User: The target is a glutaredoxin domain-containing protein from unclassified Gammaproteobacteria.

Target sequence: MSLKRKLKRVKKVTKKQNSSLIYTVYSKKNCSFCDRAITLLEDLNHQVIVKKIDEDIAHFTEMREKAPAMRTMPVIFENNDLIGGYSDLINSLEHE

Starting nanobody, numbered sequentially: QVQLVESGGGLVQAGGSLRLSCAASRSISGVSLIGWYRQAPGKQRELVADIGSSGSTAYADSVKGRFTIARDNAKNTAYLQMNSLKPEDTAVYYCNAVVLGRRRYSLWGQGTQVTVSS

Co-folded model of the target and the binder:
Amino acid sequence: MSLKRKLKRVKKVTKKQNSSLIYTVYSKKNCSFCDRAITLLEDLNHQVIVKKIDEDIAHFTEMREKAPAMRTMPVIFENNDLIGGYSDLINSLEHE
Amino acid sequence: QVQLVESGGGLVQAGGSLRLSCAASRSISGVSLIGWYRQAPGKQRELVADIGSSGSTAYADSVKGRFTIARDNAKNTAYLQMNSLKPEDTAVYYCNAVVLGRRRYSLWGQGTQVTVSS
Repeated sequence: MSLKRKLKRVKKVTKKQNSSLIYTVYSKKNCSFCDRAITLLEDLNHQVIVKKIDEDIAHFTEMREKAPAMRTMPVIFENNDLIGGYSDLINSLEHE
Repeated sequence: QVQLVESGGGLVQAGGSLRLSCAASRSISGVSLIGWYRQAPGKQRELVADIGSSGSTAYADSVKGRFTIARDNAKNTAYLQMNSLKPEDTAVYYCNAVVLGRRRYSLWGQGTQVTVSS
């Protein structure tokens, strides 16, 4: 394996450890679990996009279209995949 | 292997109180959140309350004003004081701890039954 390929392999492993995943959290005012979800994702070093459904009806409409079965806040996506709510995010962590 | 151990569950009349405790079997470094979840027969597990290492709390709407979560950081123990209990609070209550130290993981307890009779 050439040195150039070795260096490329090391950079690839480093990129895996630094998450490239983007999370979207649909949130609202006075939602403690929304704030918890955002803080947890930031502590895990993920990129987080927050969409406030109580500030922009387009965000509410988007959330309802993309996650019609969700009945609780927050609503959390990993890239384009629905995770669910805060409890589902906690369950997505590794278990001992 | 570290385990979470719940205690304090039982049978109580409506309007009564119970205090749940959640303790780790061994010391754990880096506990960020300790939370209580509950699951009634035939229903999905729901978050009841959690508390961060700074003491910040969050509650489900159904328990606000009746339940209080507290934490002893020295013992990595969380307590759930449940007052004004209602039959709809009947469930198995589970403790969860989120660890964000060198390892990033969560732990679940085995659960403790709370039964509220009319």

Expert: All structures and outcomes here are model predictions, untested by experiment.

User: Judge the nanobody's D50N/N96G variant: does predicted binding drop?

Expert: Yes, it drops. D50 in CDR2 forms a salt bridge with target R36 and a hydrogen bond to target Y86, while N96 in CDR3 only grazes target I90. The variant cannot be placed reliably. Losing the charge is a likely cause, though the glycine may contribute. The starting sequence remains the working design.

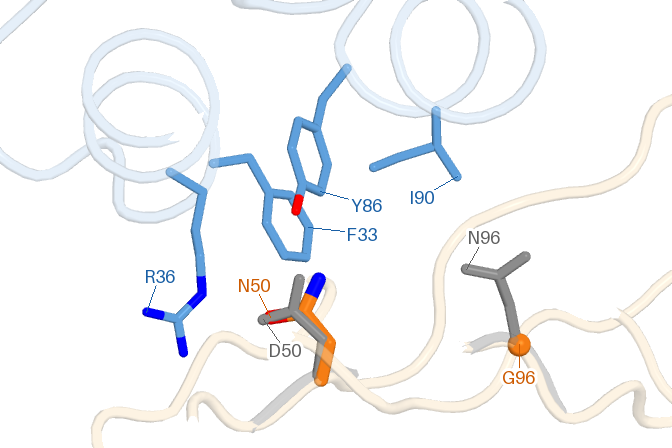
D50N/N96G overlaid on the earlier pose near target F33, R36, Y86 and I90, with old side chains gray, new ones orange and target residues blue. Dashes in these pictures mark polar contacts in a single prediction; the text goes by what most predictions agree on, which may be fewer bonds.

User: Does the binder bind better with Y105A?

Expert: No, the prediction is worse. Y105 in CDR3 rests against target E94 and E96. With alanine the binding mode becomes uncertain, suggesting that the ring helps seat the loop.

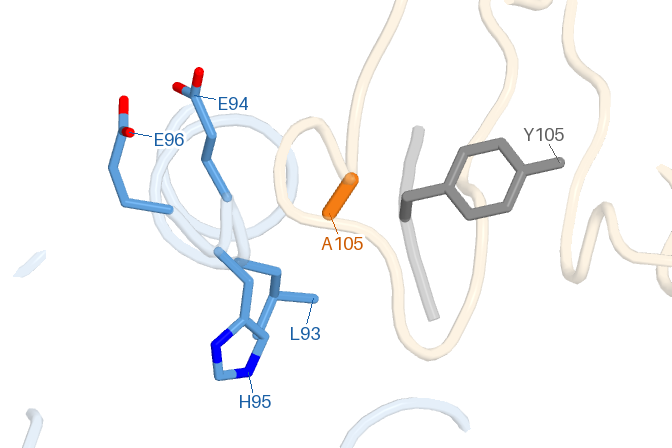
Y105A with target L93, E94, H95 and E96.

User: Would L100D/Y105D outcompete the working design?

Expert: No, it is predicted to lose, and has no dependable pose. L100 in CDR3 lies against target L40, D43 and L44, and Y105 against target E94 and E96. Both mutations bring negative charge toward acidic residues, so either could be responsible.

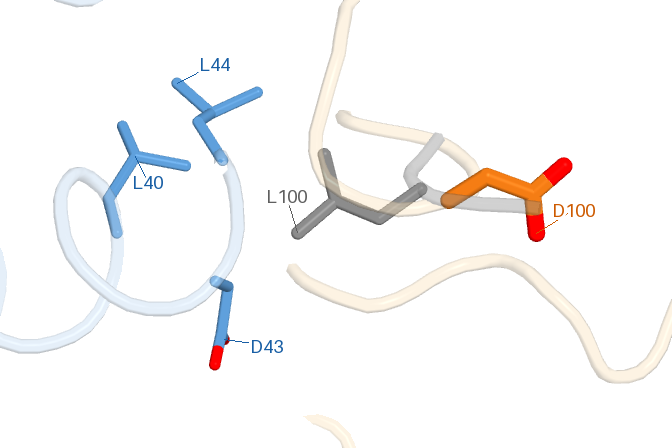
L100D overlaid on the earlier pose near target L40, D43 and L44.

User: Is predicted binding better after V98F/R104Y, or not?

Expert: Not better; about the same. In CDR3, V98 touches target I90 and L93, and phenylalanine adds L40 and E94. R104 touches target L44 and hydrogen-bonds to its backbone, whereas tyrosine meets L40, L44 and L93 and bonds to D43.

The pose shifts, and binder S106 gains a hydrogen bond to target E94, but binder Y37, L100 and R103 lose target S87, L40 and E96, respectively. Gains and losses seem to cancel, and neither mutation is kept.

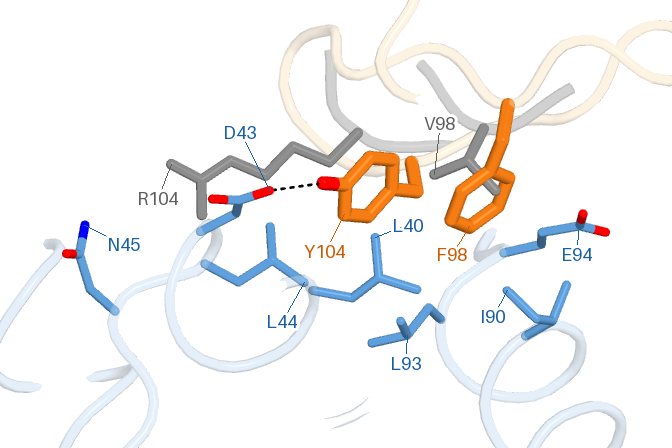
V98F/R104Y with target L40, D43, L44, I90, L93 and E94.

User: Judge D50E/S106P: does modelled binding drop?

Expert: Yes, it drops, with no clear placement. Glutamate keeps the charge facing target R36 but extends it farther. S106 in CDR3 pairs its backbone with target E94 and E96, and proline lacks the amide hydrogen that such pairing often uses. Either could disrupt the fit.

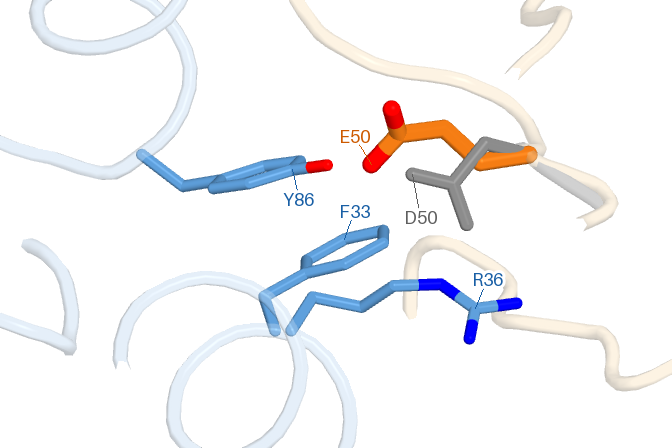
D50E overlaid on the earlier pose near target F33, R36 and Y86.

User: Does the binder bind better with L33Y?

Expert: No, the prediction is about the same. L33 in CDR1 leans on target R36. Tyrosine keeps that contact, reaches target L40 and hydrogen-bonds to D43. The ring fits, but its extra contacts bring no evident benefit, so leucine stays.

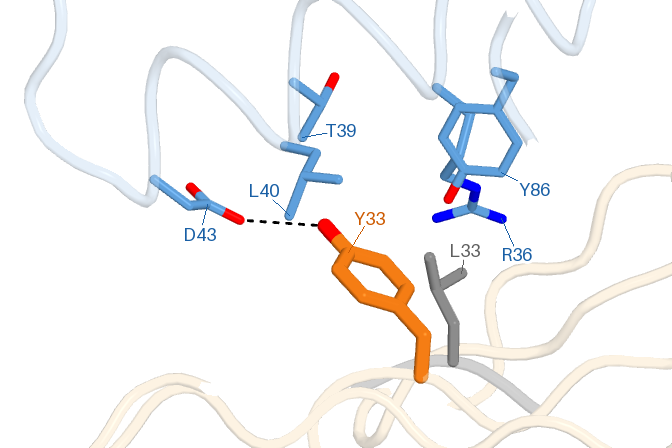
L33Y with target R36, T39, L40, D43 and Y86.

User: Would Y105K/L107F outcompete the working design?

Expert: No, it is expected to lose. Y105 lies along target E94 and E96, and its CDR3 neighbor L107 touches E96. Lysine might seem suited to those glutamates, yet the variant finds no convincing pose. As with alanine, the missing ring may matter, though L107F could share the blame.

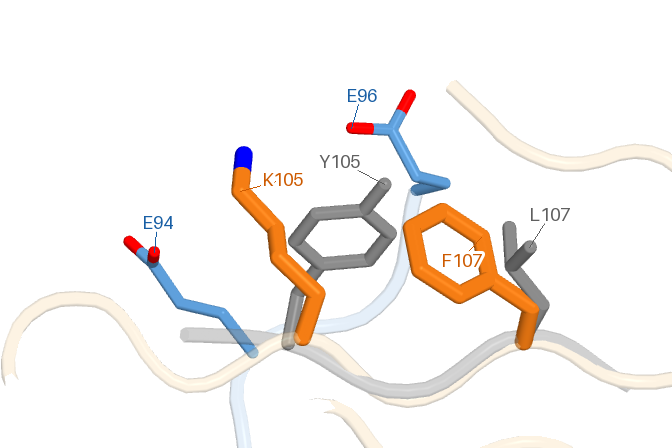
Y105K/L107F overlaid on the earlier pose near target E94 and E96.

User: Is predicted binding better after R103K, or not?

Expert: Not better; essentially unchanged. R103 in CDR3 forms a salt bridge with target E96, while lysine makes no lasting contact. That bridge to the target's last residue appears dispensable. The working design keeps arginine.

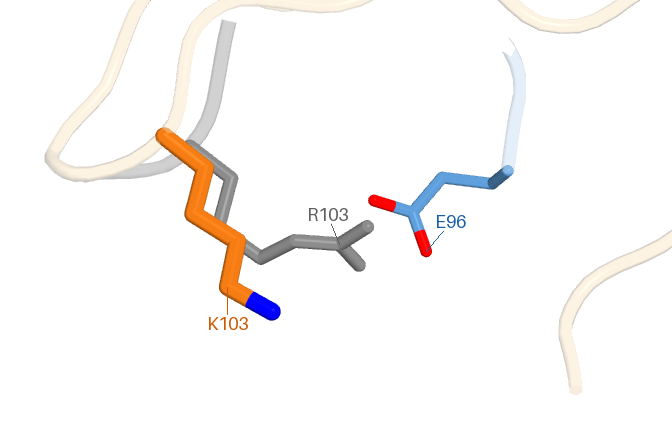
R103K with target E96.

User: Judge G52E/A58Q: does predicted binding drop?

Expert: Yes, it drops. In CDR2, G52 brushes target R36, and A58 sits against target S32 and F33. The variant's position is unresolved. Glutamine may crowd the space alanine fills, or glutamate may be unwelcome near target D43; the pair cannot tell us which.

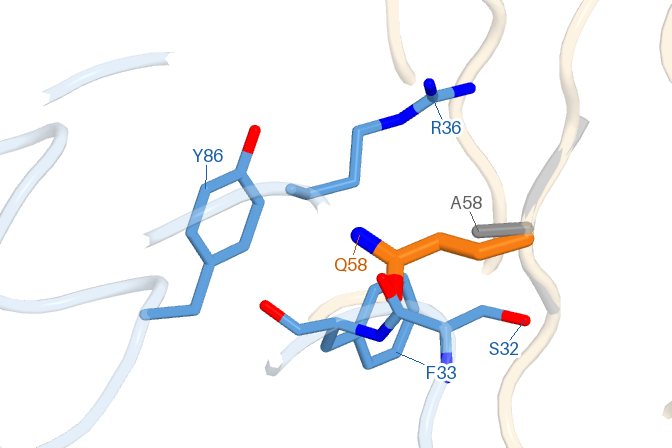
A58Q overlaid on the earlier pose near target S32, F33, R36 and Y86.

User: Does the binder bind better with V98I/R104S?

Expert: No, the prediction is about the same, though without a trustworthy pose. Isoleucine preserves the hydrophobic character facing target I90 and L93, while serine probably cannot reach target L44 as arginine does. The contacts cannot explain the tie, and neither mutation is kept.

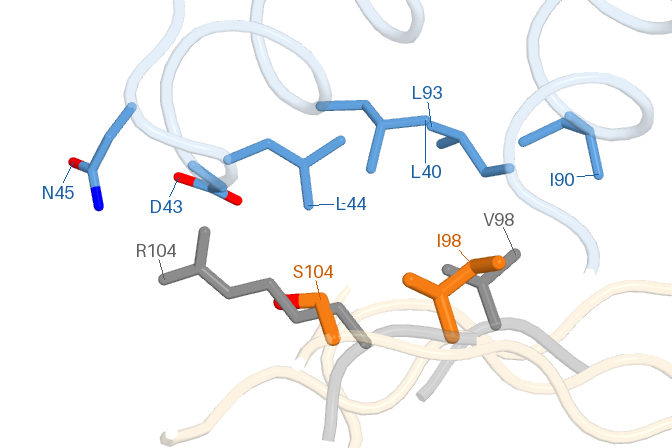
V98I/R104S with target L40, D43, L44, I90 and L93.

User: Would R104E outcompete the working design?

Expert: No, it is predicted to lose, with its placement in doubt. Glutamate cannot donate arginine's hydrogen bond to the backbone of target L44, and it puts negative charge near target D43. Since tyrosine and serine are tolerated in their paired variants, repulsion is the likelier explanation.

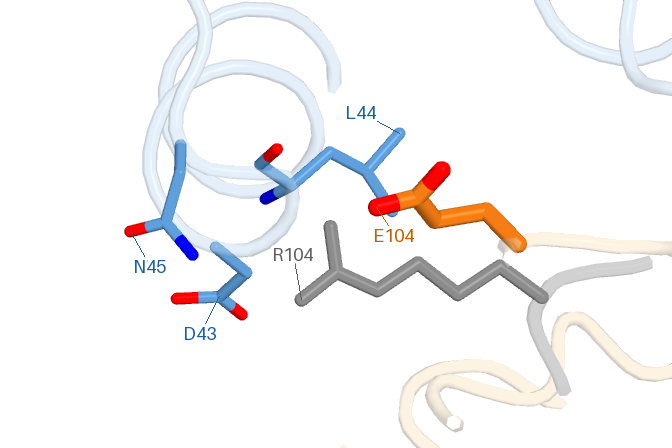
R104E with target D43, L44 and N45.

User: Is predicted binding better after Y59A, or not?

Expert: Better, yes, by a large margin. Y59 at the end of CDR2 only skims target F33, whereas A59 makes a backbone hydrogen bond to target S32. The pose shifts, bringing binder L33 against target I90, D50 against Y86 and A60 against F33. Binder Y37, V98 and R103 give up target S87, L93 and E96, respectively.

Removing the ring plausibly lets this stretch settle against the target helix. The Y59A variant becomes the working design.

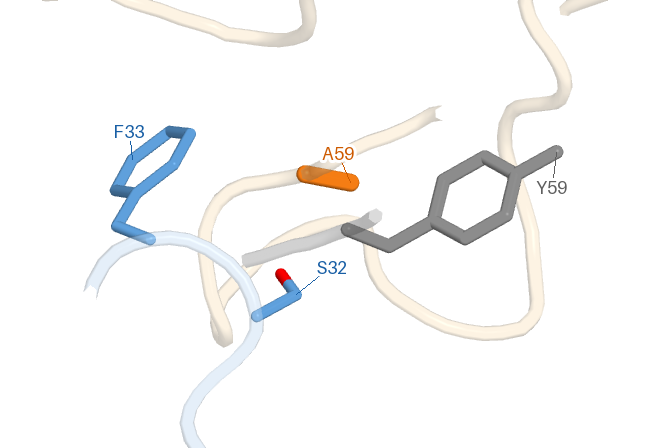
Y59A with target S32 and F33.

User: Judge L100I: does modelled binding drop?

Expert: Yes, sharply. Leucine now touches target L40, L44 and L93, and so does isoleucine. However, binder S106 loses its hydrogen bonds to target E94, and binder A60 leaves target F33. Isoleucine branches nearer the backbone, which may reshape CDR3 enough to disturb distant contacts.

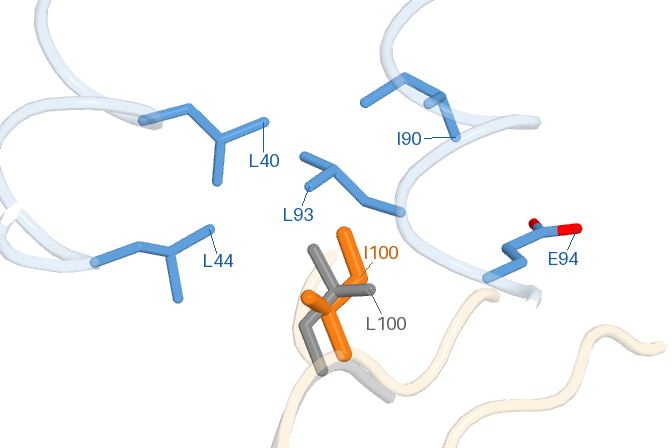
L100I with target L40, L44, I90, L93 and E94.

User: Does the binder bind better with R104H?

Expert: No, the prediction is far worse. In the current pose, R104 hydrogen-bonds to the backbone of target L93, lies against E94 and forms a salt bridge with E96. The histidine variant has no reliable pose. Being shorter and mostly neutral, it probably cannot fill a role that has grown since the pose shifted.

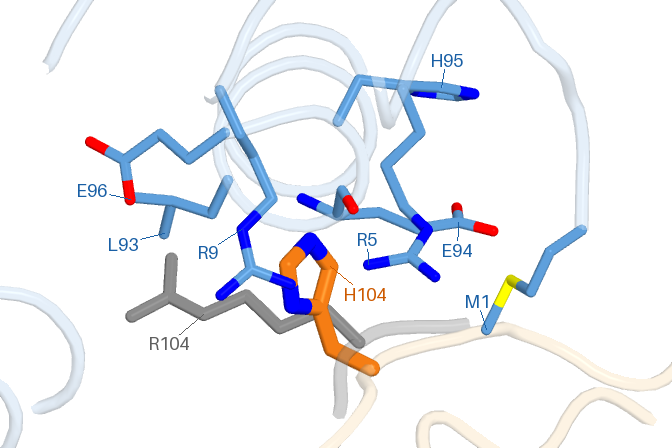
R104H overlaid on the earlier pose near target L93, E94, H95 and E96.

User: Would V31A/V99Y outcompete the working design?

Expert: Yes, it is predicted to, and both mutations join the working design. Neither position 31 in CDR1 nor 99 in CDR3 holds a persistent target contact before or after, so contacts do not explain the gain. An effect on loop shape is possible, but neither mutation can be credited alone.

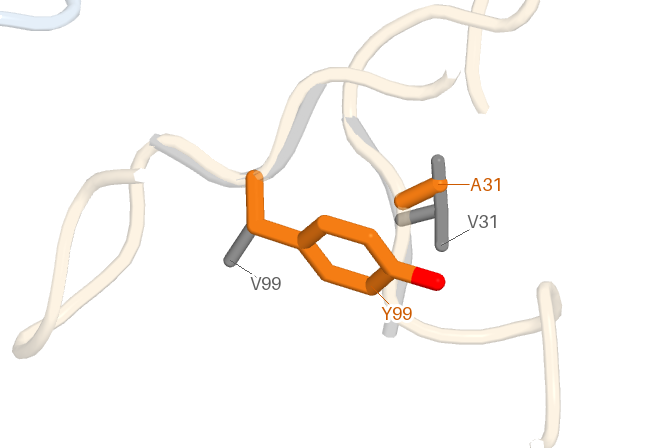
V31A/V99Y, with no target residue close enough to be drawn.

User: Is predicted binding better after D50Y, or not?

Expert: Not better; it is much worse, and the binding mode becomes unclear. D50 pairs with target R36 and both touches and hydrogen-bonds to target Y86. Tyrosine removes the charge and probably crowds this site.

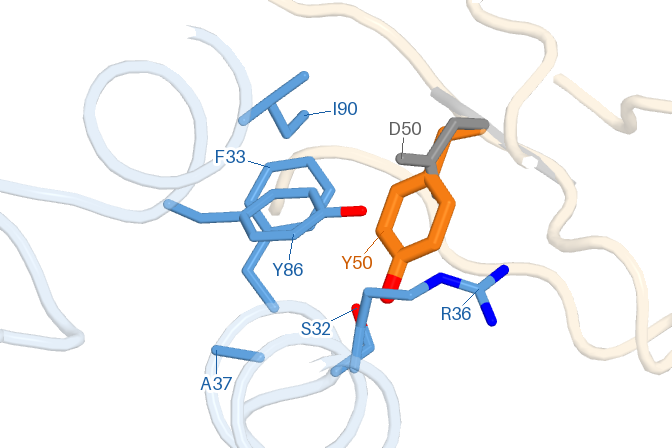
D50Y overlaid on the earlier pose near target F33, R36, Y86 and I90.

User: Judge G52M: does predicted binding drop?

Expert: No, it climbs. Glycine hardly reaches target R36, while methionine stretches along R36, T39, L40 and D43. Binder L33 loses target R36 and L100 loses L40, but the flexible, nonpolar chain seems to cover this helix face well enough to outweigh that. G52M joins the working design.

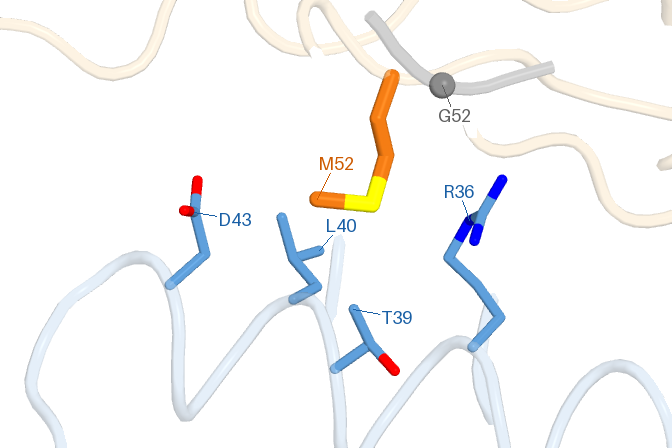
G52M with target R36, T39, L40 and D43.

User: Does the binder bind better with D50A?

Expert: No, the prediction is far worse, with no credible pose. Alanine can make neither the salt bridge to target R36 nor the side-chain hydrogen bond to target Y86. Because it is small, the loss points to missing polar interactions rather than crowding.

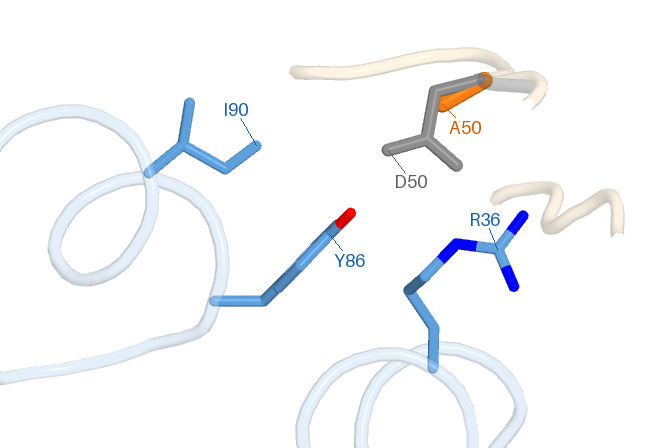
D50A overlaid on the earlier pose near target R36, Y86 and I90.

User: Would D50Q outcompete the working design?

Expert: No, it is predicted to lose heavily, and its placement is uncertain. Glutamine can form hydrogen bonds, but it is longer than aspartate and uncharged. Together with the other replacements, this suggests that target R36 and Y86 favor a short, negative side chain.

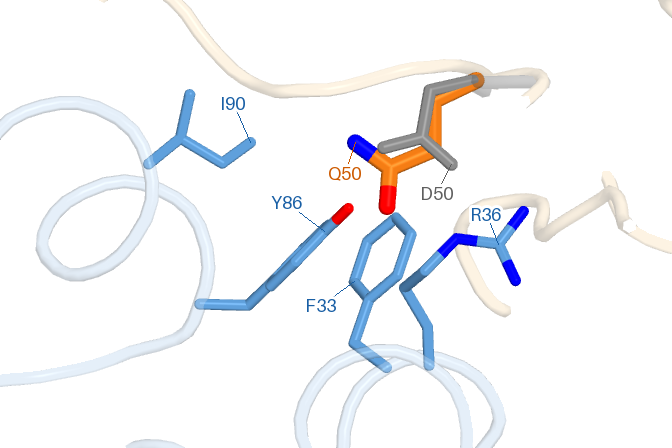
D50Q overlaid on the earlier pose near target F33, R36, Y86 and I90.

User: Which design is best overall?

Expert: The one carrying V31A/G52M/Y59A/V99Y. It is predicted to bind far better than the start, and its interface is modelled with confidence.

Final sequence: QVQLVESGGGLVQAGGSLRLSCAASRSISGASLIGWYRQAPGKQRELVADIMSSGSTAAADSVKGRFTIARDNAKNTAYLQMNSLKPEDTAVYYCNAVYLGRRRYSLWGQGTQVTVSS

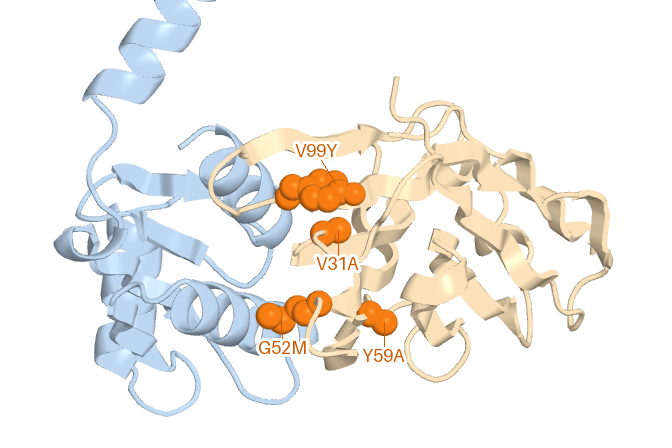
The final complex, with the target pale blue, the binder pale orange and side chains that differ from the start as orange spheres.

User: What does this target want from a binder?

Expert: The predictions favor a CDR2 built around target R36. Binder D50 pairs with it and bonds to target Y86, S56 adds hydrogen bonds to R36, and a long, nonpolar M52 covers the helix beside it. Alanine at 59 appears to let the backbone reach target S32, while binder L47, A58 and A60 meet target F33.

They also favor hydrophobic side chains over the target's nonpolar patch, with binder L33 and V98 on target I90, and leucine at 100 on target L44 and L93. The acidic end of the target suits arginine at 104 and the hydrogen bonds of S106. V31A/V99Y helps as a pair without direct contact.

The predictions argue against replacing D50, restoring tyrosine at 59, putting isoleucine at 100 or histidine at 104, and adding negative charge where CDR3 faces the target. In the starting pose, they also disfavor removing the ring at 105. Extra contacts alone, as with L33Y, do not guarantee better predicted binding.